User: How does a small protein grip a surface that mixes oily patches with lysines, asparagines and serines, covering the former without stranding the polar groups? The target is phosphoglycolate phosphatase from a Marinimicrobia bacterium.

Target sequence: MSIQNIVWDWNGTIVNDAQVFVDTMNFLLASESLPLTHLQDYRQNFVFPVEQYWKHLGFSLNTKEFNKKNSLFIKQYQKNMFVPLLHPGIKKLIGLLNAEKIRQFVLSASENSLLQQSIKHYKLTSLFVDCFGVKNLNAKGKELLGKKLFKKHFLNNKKTLLIGDTEYDARVADALGCPVVLVSYGHINHNRLSKTNKTVVASVKELSDFIFSNQ

Starting minibinder: SDDDDVRKMQFIINFAFQFSGGFGDGDDEEQILSAIMGLLYALILINSDAAAREFLKFLKEDGIPFDEVVKDFKDDPELKPVLKRLEKIEKQ

Modelled complex:
């Protein structure tokens, strides 16, 4: 077995949270009498900076108006932050990987204390060796945080697989010099992820098959 | 409760990181100011001294001087009351 370590993204990769963003956006869209969106449209069209995605949805807001409405979006979203379930089969897969003595870590752009609360909420704390979230707004992003994780745990980058759900995770993997698999059942659809030229899997079963097929 | 209000503020700060896409670049002052404006509106909505202390802690940890935040937003009548609340707490 060539894989010794797995580094997991959290949102969209382990937690099935894309629908809650869509439902929250639809709350705001309905309040403005704008057409509702759907998960398939979200996965195709979600972009950074988020203000640009709001323009795609039909909002016409200056920066001040955007920030007021985005604060309402965040407040509404937070009421439901633990409503999402884990992706079906993901907890079983993590358990199987642990039984195979593969070390597992979380690397997330989420704020670190909220990340820890989320991992505890889903009862996954004992399955990860360590979990790194961002500590402040001025953090240098997931790439630098990943380098710290690799150094702390002496991870061999060629024997460490990163698993994420966005194009950003592909760039993080390149910066860390490790292989990556992208899941198309998170926040970004298969069509967009395929443009990274990285391995894309469409289900937890396909992810499991990829990991165990002699890698 | 104060713990709930702190968690709300931490979540909103985290959302600014997770979905802004630009915080890690460091030099886009306009995006930083927009994010701070959003956090000030969030403080108005939470209406809590515990959340306000969490915001001031975040500014300090990120090296953002509070007096620069006041200078940038002091002329906005909607934000002025929350800035006064923050000034009172910062002096404690």
């Amino acid at each position: 077995m060539s894989i010794q370590n797995i580094v997991w993204d959290w949102n969209g990769t382990i937690v099935n949270d894309a629908q809650v963003f869509v439902d929250t956006m639809n709350f705001l869209l309905a309040s403005e009498s704008l057409p509702l969106t759907h998960l398939q449209d979200y996965r195709q069209n979600f972009v950074f900076p988020v203000e640009q995605y709001w323009k795609h949805l039909g909002f016409s807001l200056n920066t001040k108006e955007f920030n007021k409405k985005n604060s309402l979006f965040i407040k509404q979203y937070q009421k439901n932050m633990f409503v999402p379930l884990l992706h079906p089969g993901i907890k079983k897969l993590i358990g199987l990987l642990n039984a195979e003595k593969i070390r597992q870590f979380v690397l997330s752009a989420s704020e670190n204390s909220l990340l820890q609360q989320s991992i505890k909420h889903y009862k996954l704390t004992s399955l990860f060796v360590d979990c790194f979230g961002v500590k402040n707004l001025n953090a240098k992003g997931k790439e630098l945080l990943g380098k710290k994780l690799f150094k702390k745990h002496f991870l061999n980058n060629k024997k460490t697989l990163l698993i994420g759900d966005t194009e950003y995770d592909a760039r993080v993997a390149d910066a860390l010099g490790c292989p990556v698999v992208l899941v198309s059942y998170g926040h970004i659809n298969h069509n967009r992820l395929s443009k990274t030229n990285k391995t894309v899997v469409a289900s937890v079963k396909e992810l499991s098959d990829f990991i165990f097929s002699n890698q | 409760s104060d713990d709930d209000d702190v968690r709300k503020m931490q979540f909103i700060i985290n959302f600014a990181f997770q979905f802004s896409g630009g915080f890690g670049d460091g030099d886009d002052e306009e995006q930083i100011l927009s994010a701070i404006m959003g956090l000030l509106y969030a403080l108005i909505l939470i209406n809590s001294d515990a959340a306000a202390r969490e915001f001031l802690k975040f500014l300090k940890e990120d090296g953002i001087p509070f007096d620069e935040v006041v200078k940038d937003f002091k002329d906005d009548p909607e934000l002025k009351p929350v800035l006064k609340r923050l000034e009172k707490i910062e002096k404690q």

Advisor: It has to match both shape and chemistry, since a buried polar group needs a partner to replace water. All structures and binding effects here are model predictions, and experiments might show otherwise.

User: Binder Ile12, in helix 1, rests against target Ile74. How does I12W affect recognition of the target?

Advisor: Predicted recognition looks essentially the same. Tryptophan reaches target Ser71, Ile74 and Lys75, but contacts shift elsewhere, with gains and losses that may cancel. The starting sequence remains the working design.

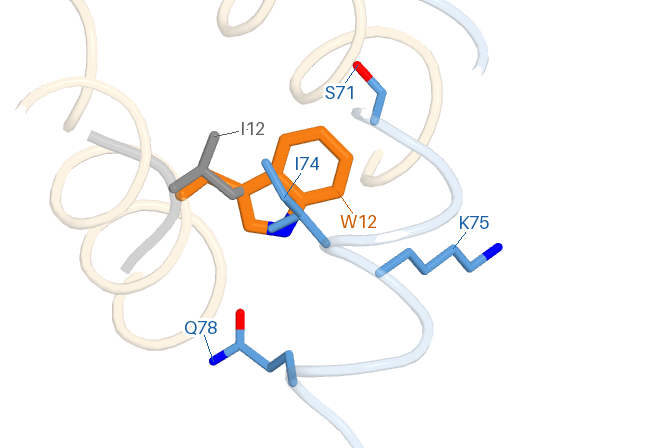
I12W beside target Ser71, Ile74, Lys75 and Gln78, with the old side chain gray, the new one orange and the target's residues blue. Each close-up shows one of several predicted models, with close polar atoms joined by dashes; some don't hold up in repeat predictions, and the text doesn't count them.

User: In binder helix 3, Asp62 hydrogen-bonds to the backbone of target Leu137 and Asn138. Up, down or flat after D62N?

Advisor: Flat, as modelled, so it is not kept. Asparagine retains the Leu137 bond and touches target Asn136, suggesting that the charge is dispensable.

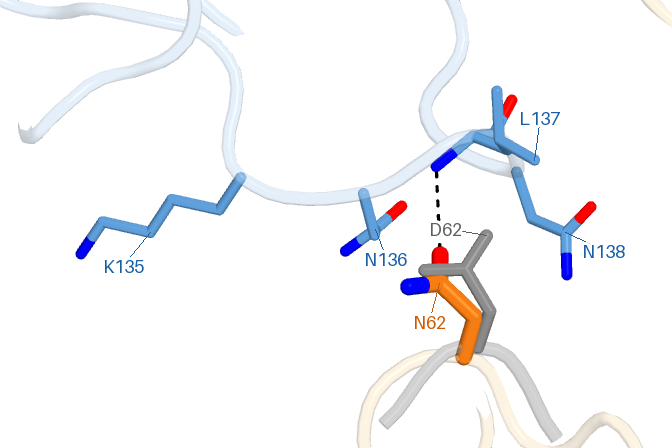
D62N with target Lys135, Asn136, Leu137 and Asn138.

User: Binder Phe19, in helix 1, lies against target Phe21, Phe46, Phe48 and Val50. Tighter or looser binding after F19Q?

Advisor: Tighter, by prediction, and F19Q enters the working design. Of those partners, glutamine keeps only Val50. Losing aromatic packing doesn't explain a gain, though an amide may be easier to accommodate here.

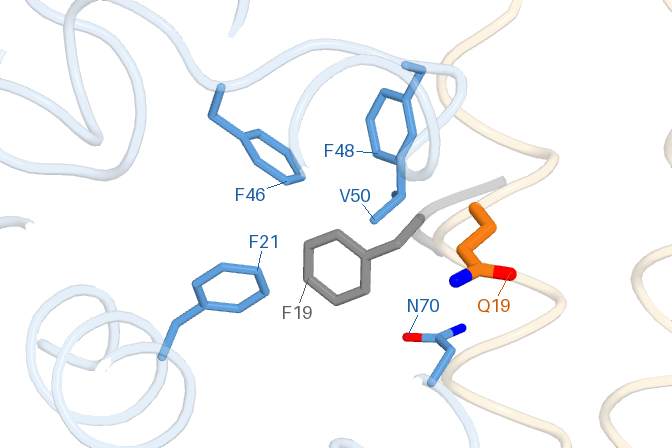
F19Q among target Phe21, Phe46, Phe48, Val50 and Asn70.

User: Gly38, in binder helix 2, only grazes target Asn67 and Ser71. What does G38F do to recognition?

Advisor: Recognition is predicted to improve, so G38F is carried forward. The ring lies against target Asn67, Asn70, Ser71 and Ile74, probably filling space that glycine leaves empty. Replacing glycine may also steady the helix.

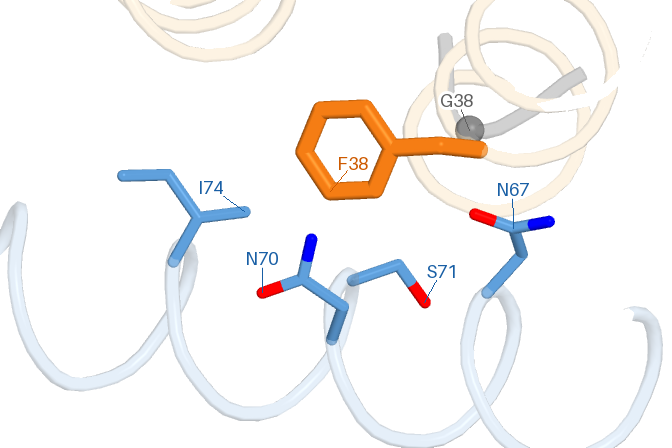
G38F against target Asn67, Asn70, Ser71 and Ile74.

User: The binder's loop residue Glu78 forms salt bridges with target Lys64 and Lys68. Is binding up, down or flat with E78D?

Advisor: The prediction is flat, and glutamate stays. The shorter aspartate loses Lys68 but pairs with and lies against Lys64, which apparently suffices.

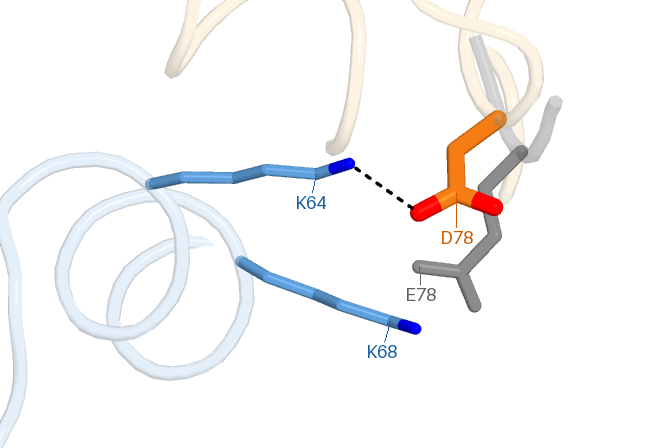
E78D near target Lys64 and Lys68.

User: Phe58, in binder helix 3, touches target Leu137. Tighter or looser with F58I?

Advisor: Neither, really, in the model. Isoleucine also meets Leu137, so this nonpolar contact seems not to need a ring. The working design is unchanged.

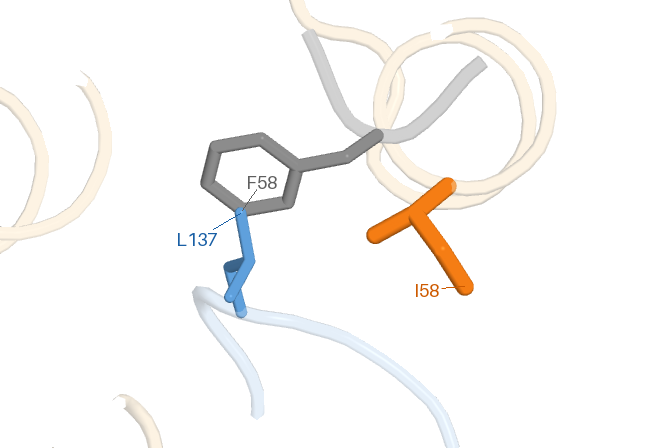
F58I beside target Leu137.

User: Binder Phe17, in helix 1, also leans on target Leu137, while binder Glu78 pairs with the two lysines. Could you explain how F17T/E78D affects recognition?

Advisor: Predicted recognition suffers, and the pair is dropped. Threonine touches target Val134 and Asn136 instead of Leu137, and aspartate again holds only Lys64. Since E78D alone is neutral, F17T is the likelier cause, perhaps because threonine covers the leucine poorly.

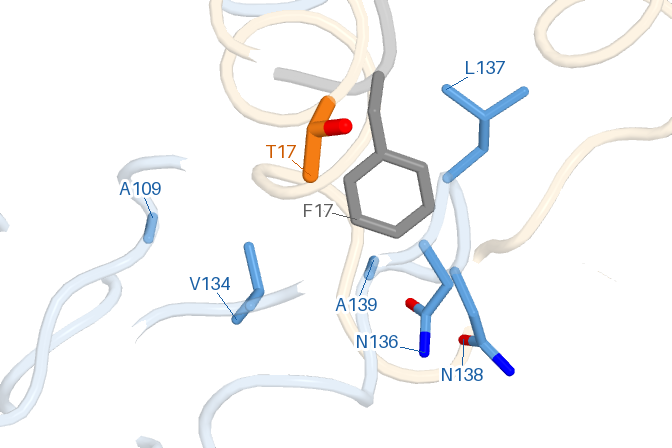
F17T by target Ala109, Val134, Asn136, Leu137, Asn138 and Ala139.

User: Ser34, in binder helix 2, makes side-chain and backbone hydrogen bonds with target Asn67. Up, down or flat for S34N?

Advisor: Down, as computed, so serine stays. Asparagine loses those bonds and merely brushes target Thr63 and Asn67. The short hydroxyl probably fits a spacing that the larger amide cannot.

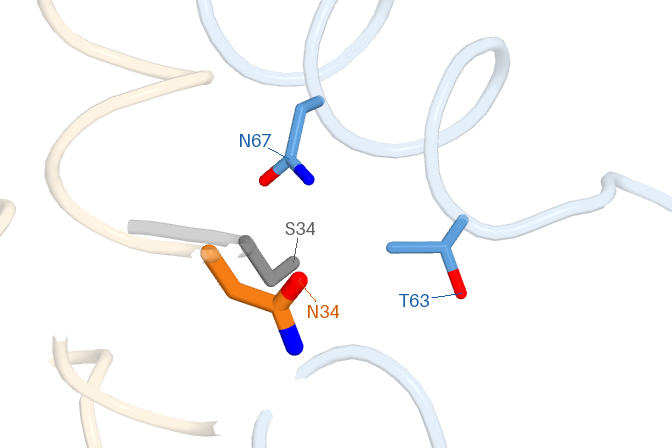
S34N near target Thr63 and Asn67.

User: One turn along, binder Met37 sits against target Lys64 and Asn67. Tighter or looser after M37E?

Advisor: Tighter, the model predicts, and M37E joins the working design. Glutamate keeps both contacts and adds a hydrogen bond to Asn67. Its charge may also suit the nearby lysines, although no salt bridge appears.

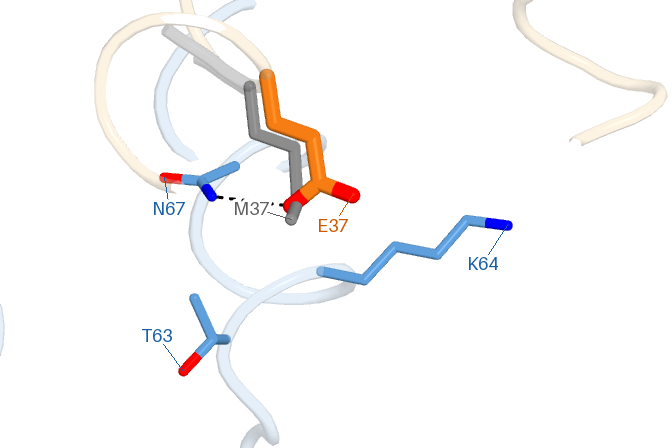
M37E with target Thr63, Lys64 and Asn67.

User: Lys8, in binder helix 1, touches target Gln78, and Glu61, in helix 3, has a backbone hydrogen bond with target Asn138. How does recognition respond to K8P/E61D?

Advisor: It suffers in the prediction, and the pair is set aside. Proline still touches Gln78, while aspartate has no lasting target contact. Helix strain from proline or the lost bond could be responsible; this design cannot separate them.

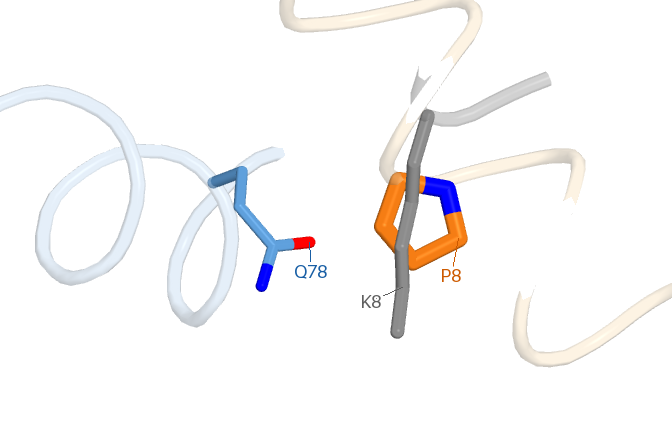
K8P beside target Gln78.

User: Binder Asp62 now only skims target Leu137 and Asn138. Up, down or flat with D62E?

Advisor: Predicted binding is flat, so aspartate remains. Glutamate rests on Leu137 to no evident benefit. Together with D62N, this suggests a tolerant position.

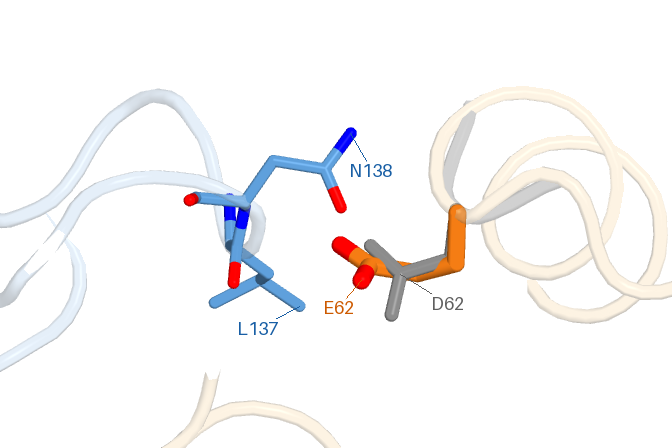
D62E next to target Leu137 and Asn138.

User: Tyr41, in binder helix 2, lies across target Lys64, Asn67 and Lys68. Tighter or looser after Y41S?

Advisor: Far looser, by prediction, and tyrosine stays. The model finds no reliable placement for the binder, so new contacts cannot be described. Presumably the ring provides a broad surface for the lysines' hydrocarbon stems, which serine cannot replace.

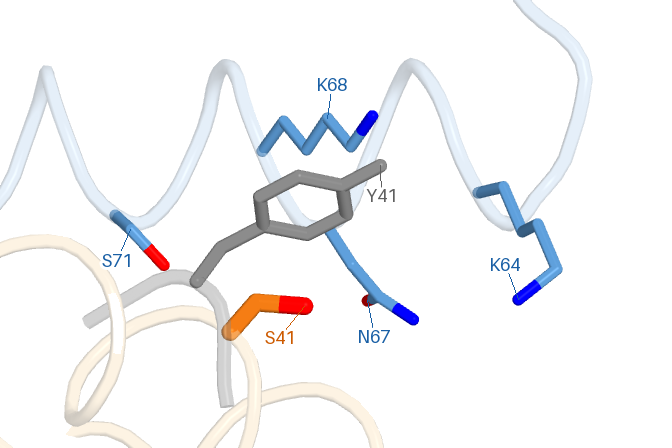
Y41S with target Lys64, Asn67, Lys68 and Ser71.

User: Next door, binder Ala42 is just within reach of target Ser71. What happens to recognition with A42L?

Advisor: Modelled recognition suffers badly, so alanine is retained. Leucine contacts Ser71, and binder Leu45 gains a backbone hydrogen bond with target Lys75. Those additions don't account for the loss, but leucine may crowd closely spaced helices.

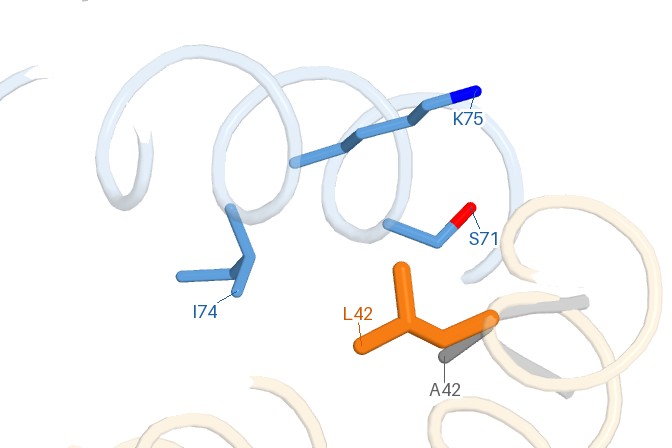
A42L facing target Ser71, Ile74 and Lys75.

User: Binder Glu37 touches target Lys64 and hydrogen-bonds to target Asn67. Up, down or flat after E37P?

Advisor: Sharply down in the prediction, with no trustworthy bound arrangement, so glutamate stays. Proline removes the carboxylate and lacks a backbone amide hydrogen, probably distorting helix 2 where it meets the target.

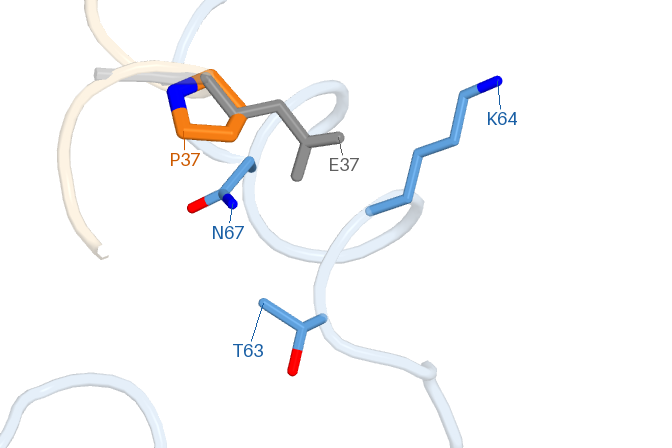
E37P, laid onto the earlier design's pose, near target Thr63, Lys64 and Asn67.

User: Phe15, in binder helix 1, nestles against target Phe73 and Ile74. Tighter or looser with F15L?

Advisor: Much looser, as modelled, and it is not kept. Leucine holds Ile74 but loses Phe73. Being hydrophobic seems insufficient here; the ring's reach and flat shape probably matter.

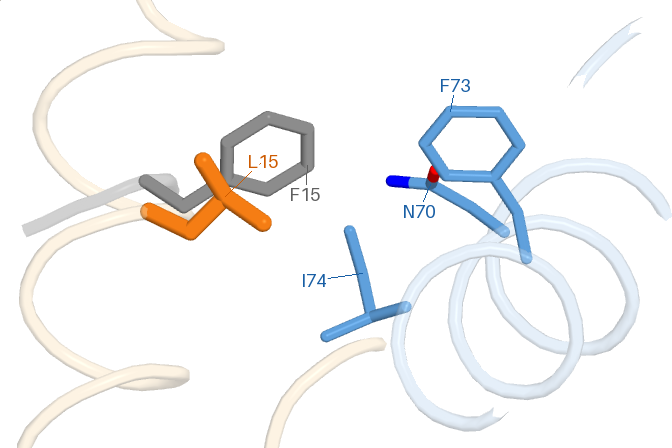
F15L by target Asn70, Phe73 and Ile74.

User: Binder Ile12 now touches target Ile74 and Gln78, and binder Glu61 still has its backbone bond with target Asn138. How does I12A/E61D affect recognition?

Advisor: Predicted recognition improves, and both mutations enter the working design. Alanine hardly meets Ile74, and aspartate only brushes target Asn136. Elsewhere, binder Arg7 gains contact with target Met81, and binder Gln10 hydrogen-bonds to target Gln117. Helix 1 may settle differently, but neither mutation is tested alone, so neither can take the credit.

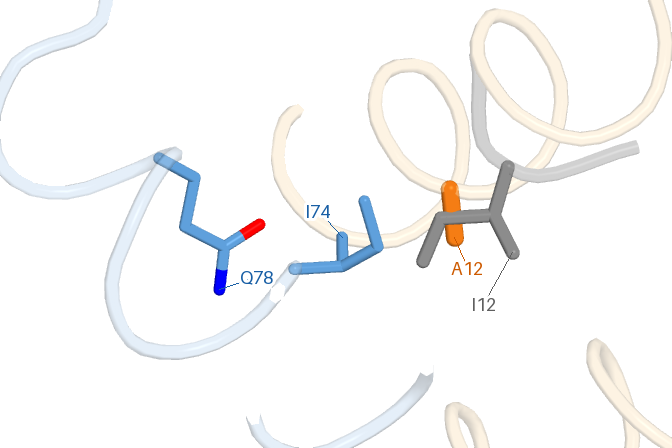
I12A near target Ile74 and Gln78.

User: Which design is best overall?

Advisor: This one, carrying I12A/F19Q/M37E/G38F/E61D. It is predicted to bind far better than the start, with a confidently modelled interface.

Final sequence: SDDDDVRKMQFAINFAFQQSGGFGDGDDEEQILSAIEFLLYALILINSDAAAREFLKFLKDDGIPFDEVVKDFKDDPELKPVLKRLEKIEKQ

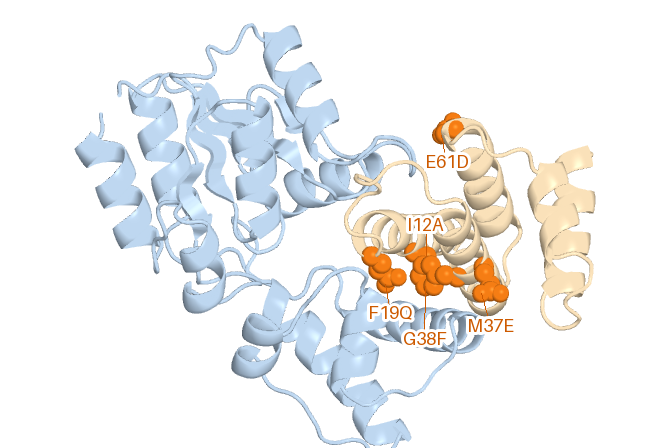
The whole final complex, with the target pale blue, the binder pale orange and side chains that differ from the start as orange spheres.

User: So what does this target want from a binder?

Advisor: The predictions favor aromatic rings on two binder helices. Phe15 meets target Phe21, Phe73, Ile74 and Tyr77, Phe38 covers the stretch from target Asn67 to Ile74, and Tyr41 lies across target Lys64 and Lys68. Binder Phe17 probably matters at the target's Leu137 loop. Binder Phe11, never varied, contacts target Ile74, Tyr77, Met81 and Leu114.

Around these, they favor well-fitted polar groups. Binder Ser34 and Glu37 hydrogen-bond to target Asn67, and in the final model binder Gln19 bonds to target Asn70 and, backbone to backbone, to Val50. The binder's acidic Asp76 and Glu78 face the lysines. Binder positions 58, 62 and 78 tolerate conservative swaps, and position 12 accepts both small and large residues.

They argue against shrinking the binder's rings at 15 and 41, and probably 17, putting asparagine at 34 or leucine at 42, and placing proline within helix 2. More contact alone is a poor guide: added bulk is predicted to help at 38, make little difference at 12 and do serious harm at 42.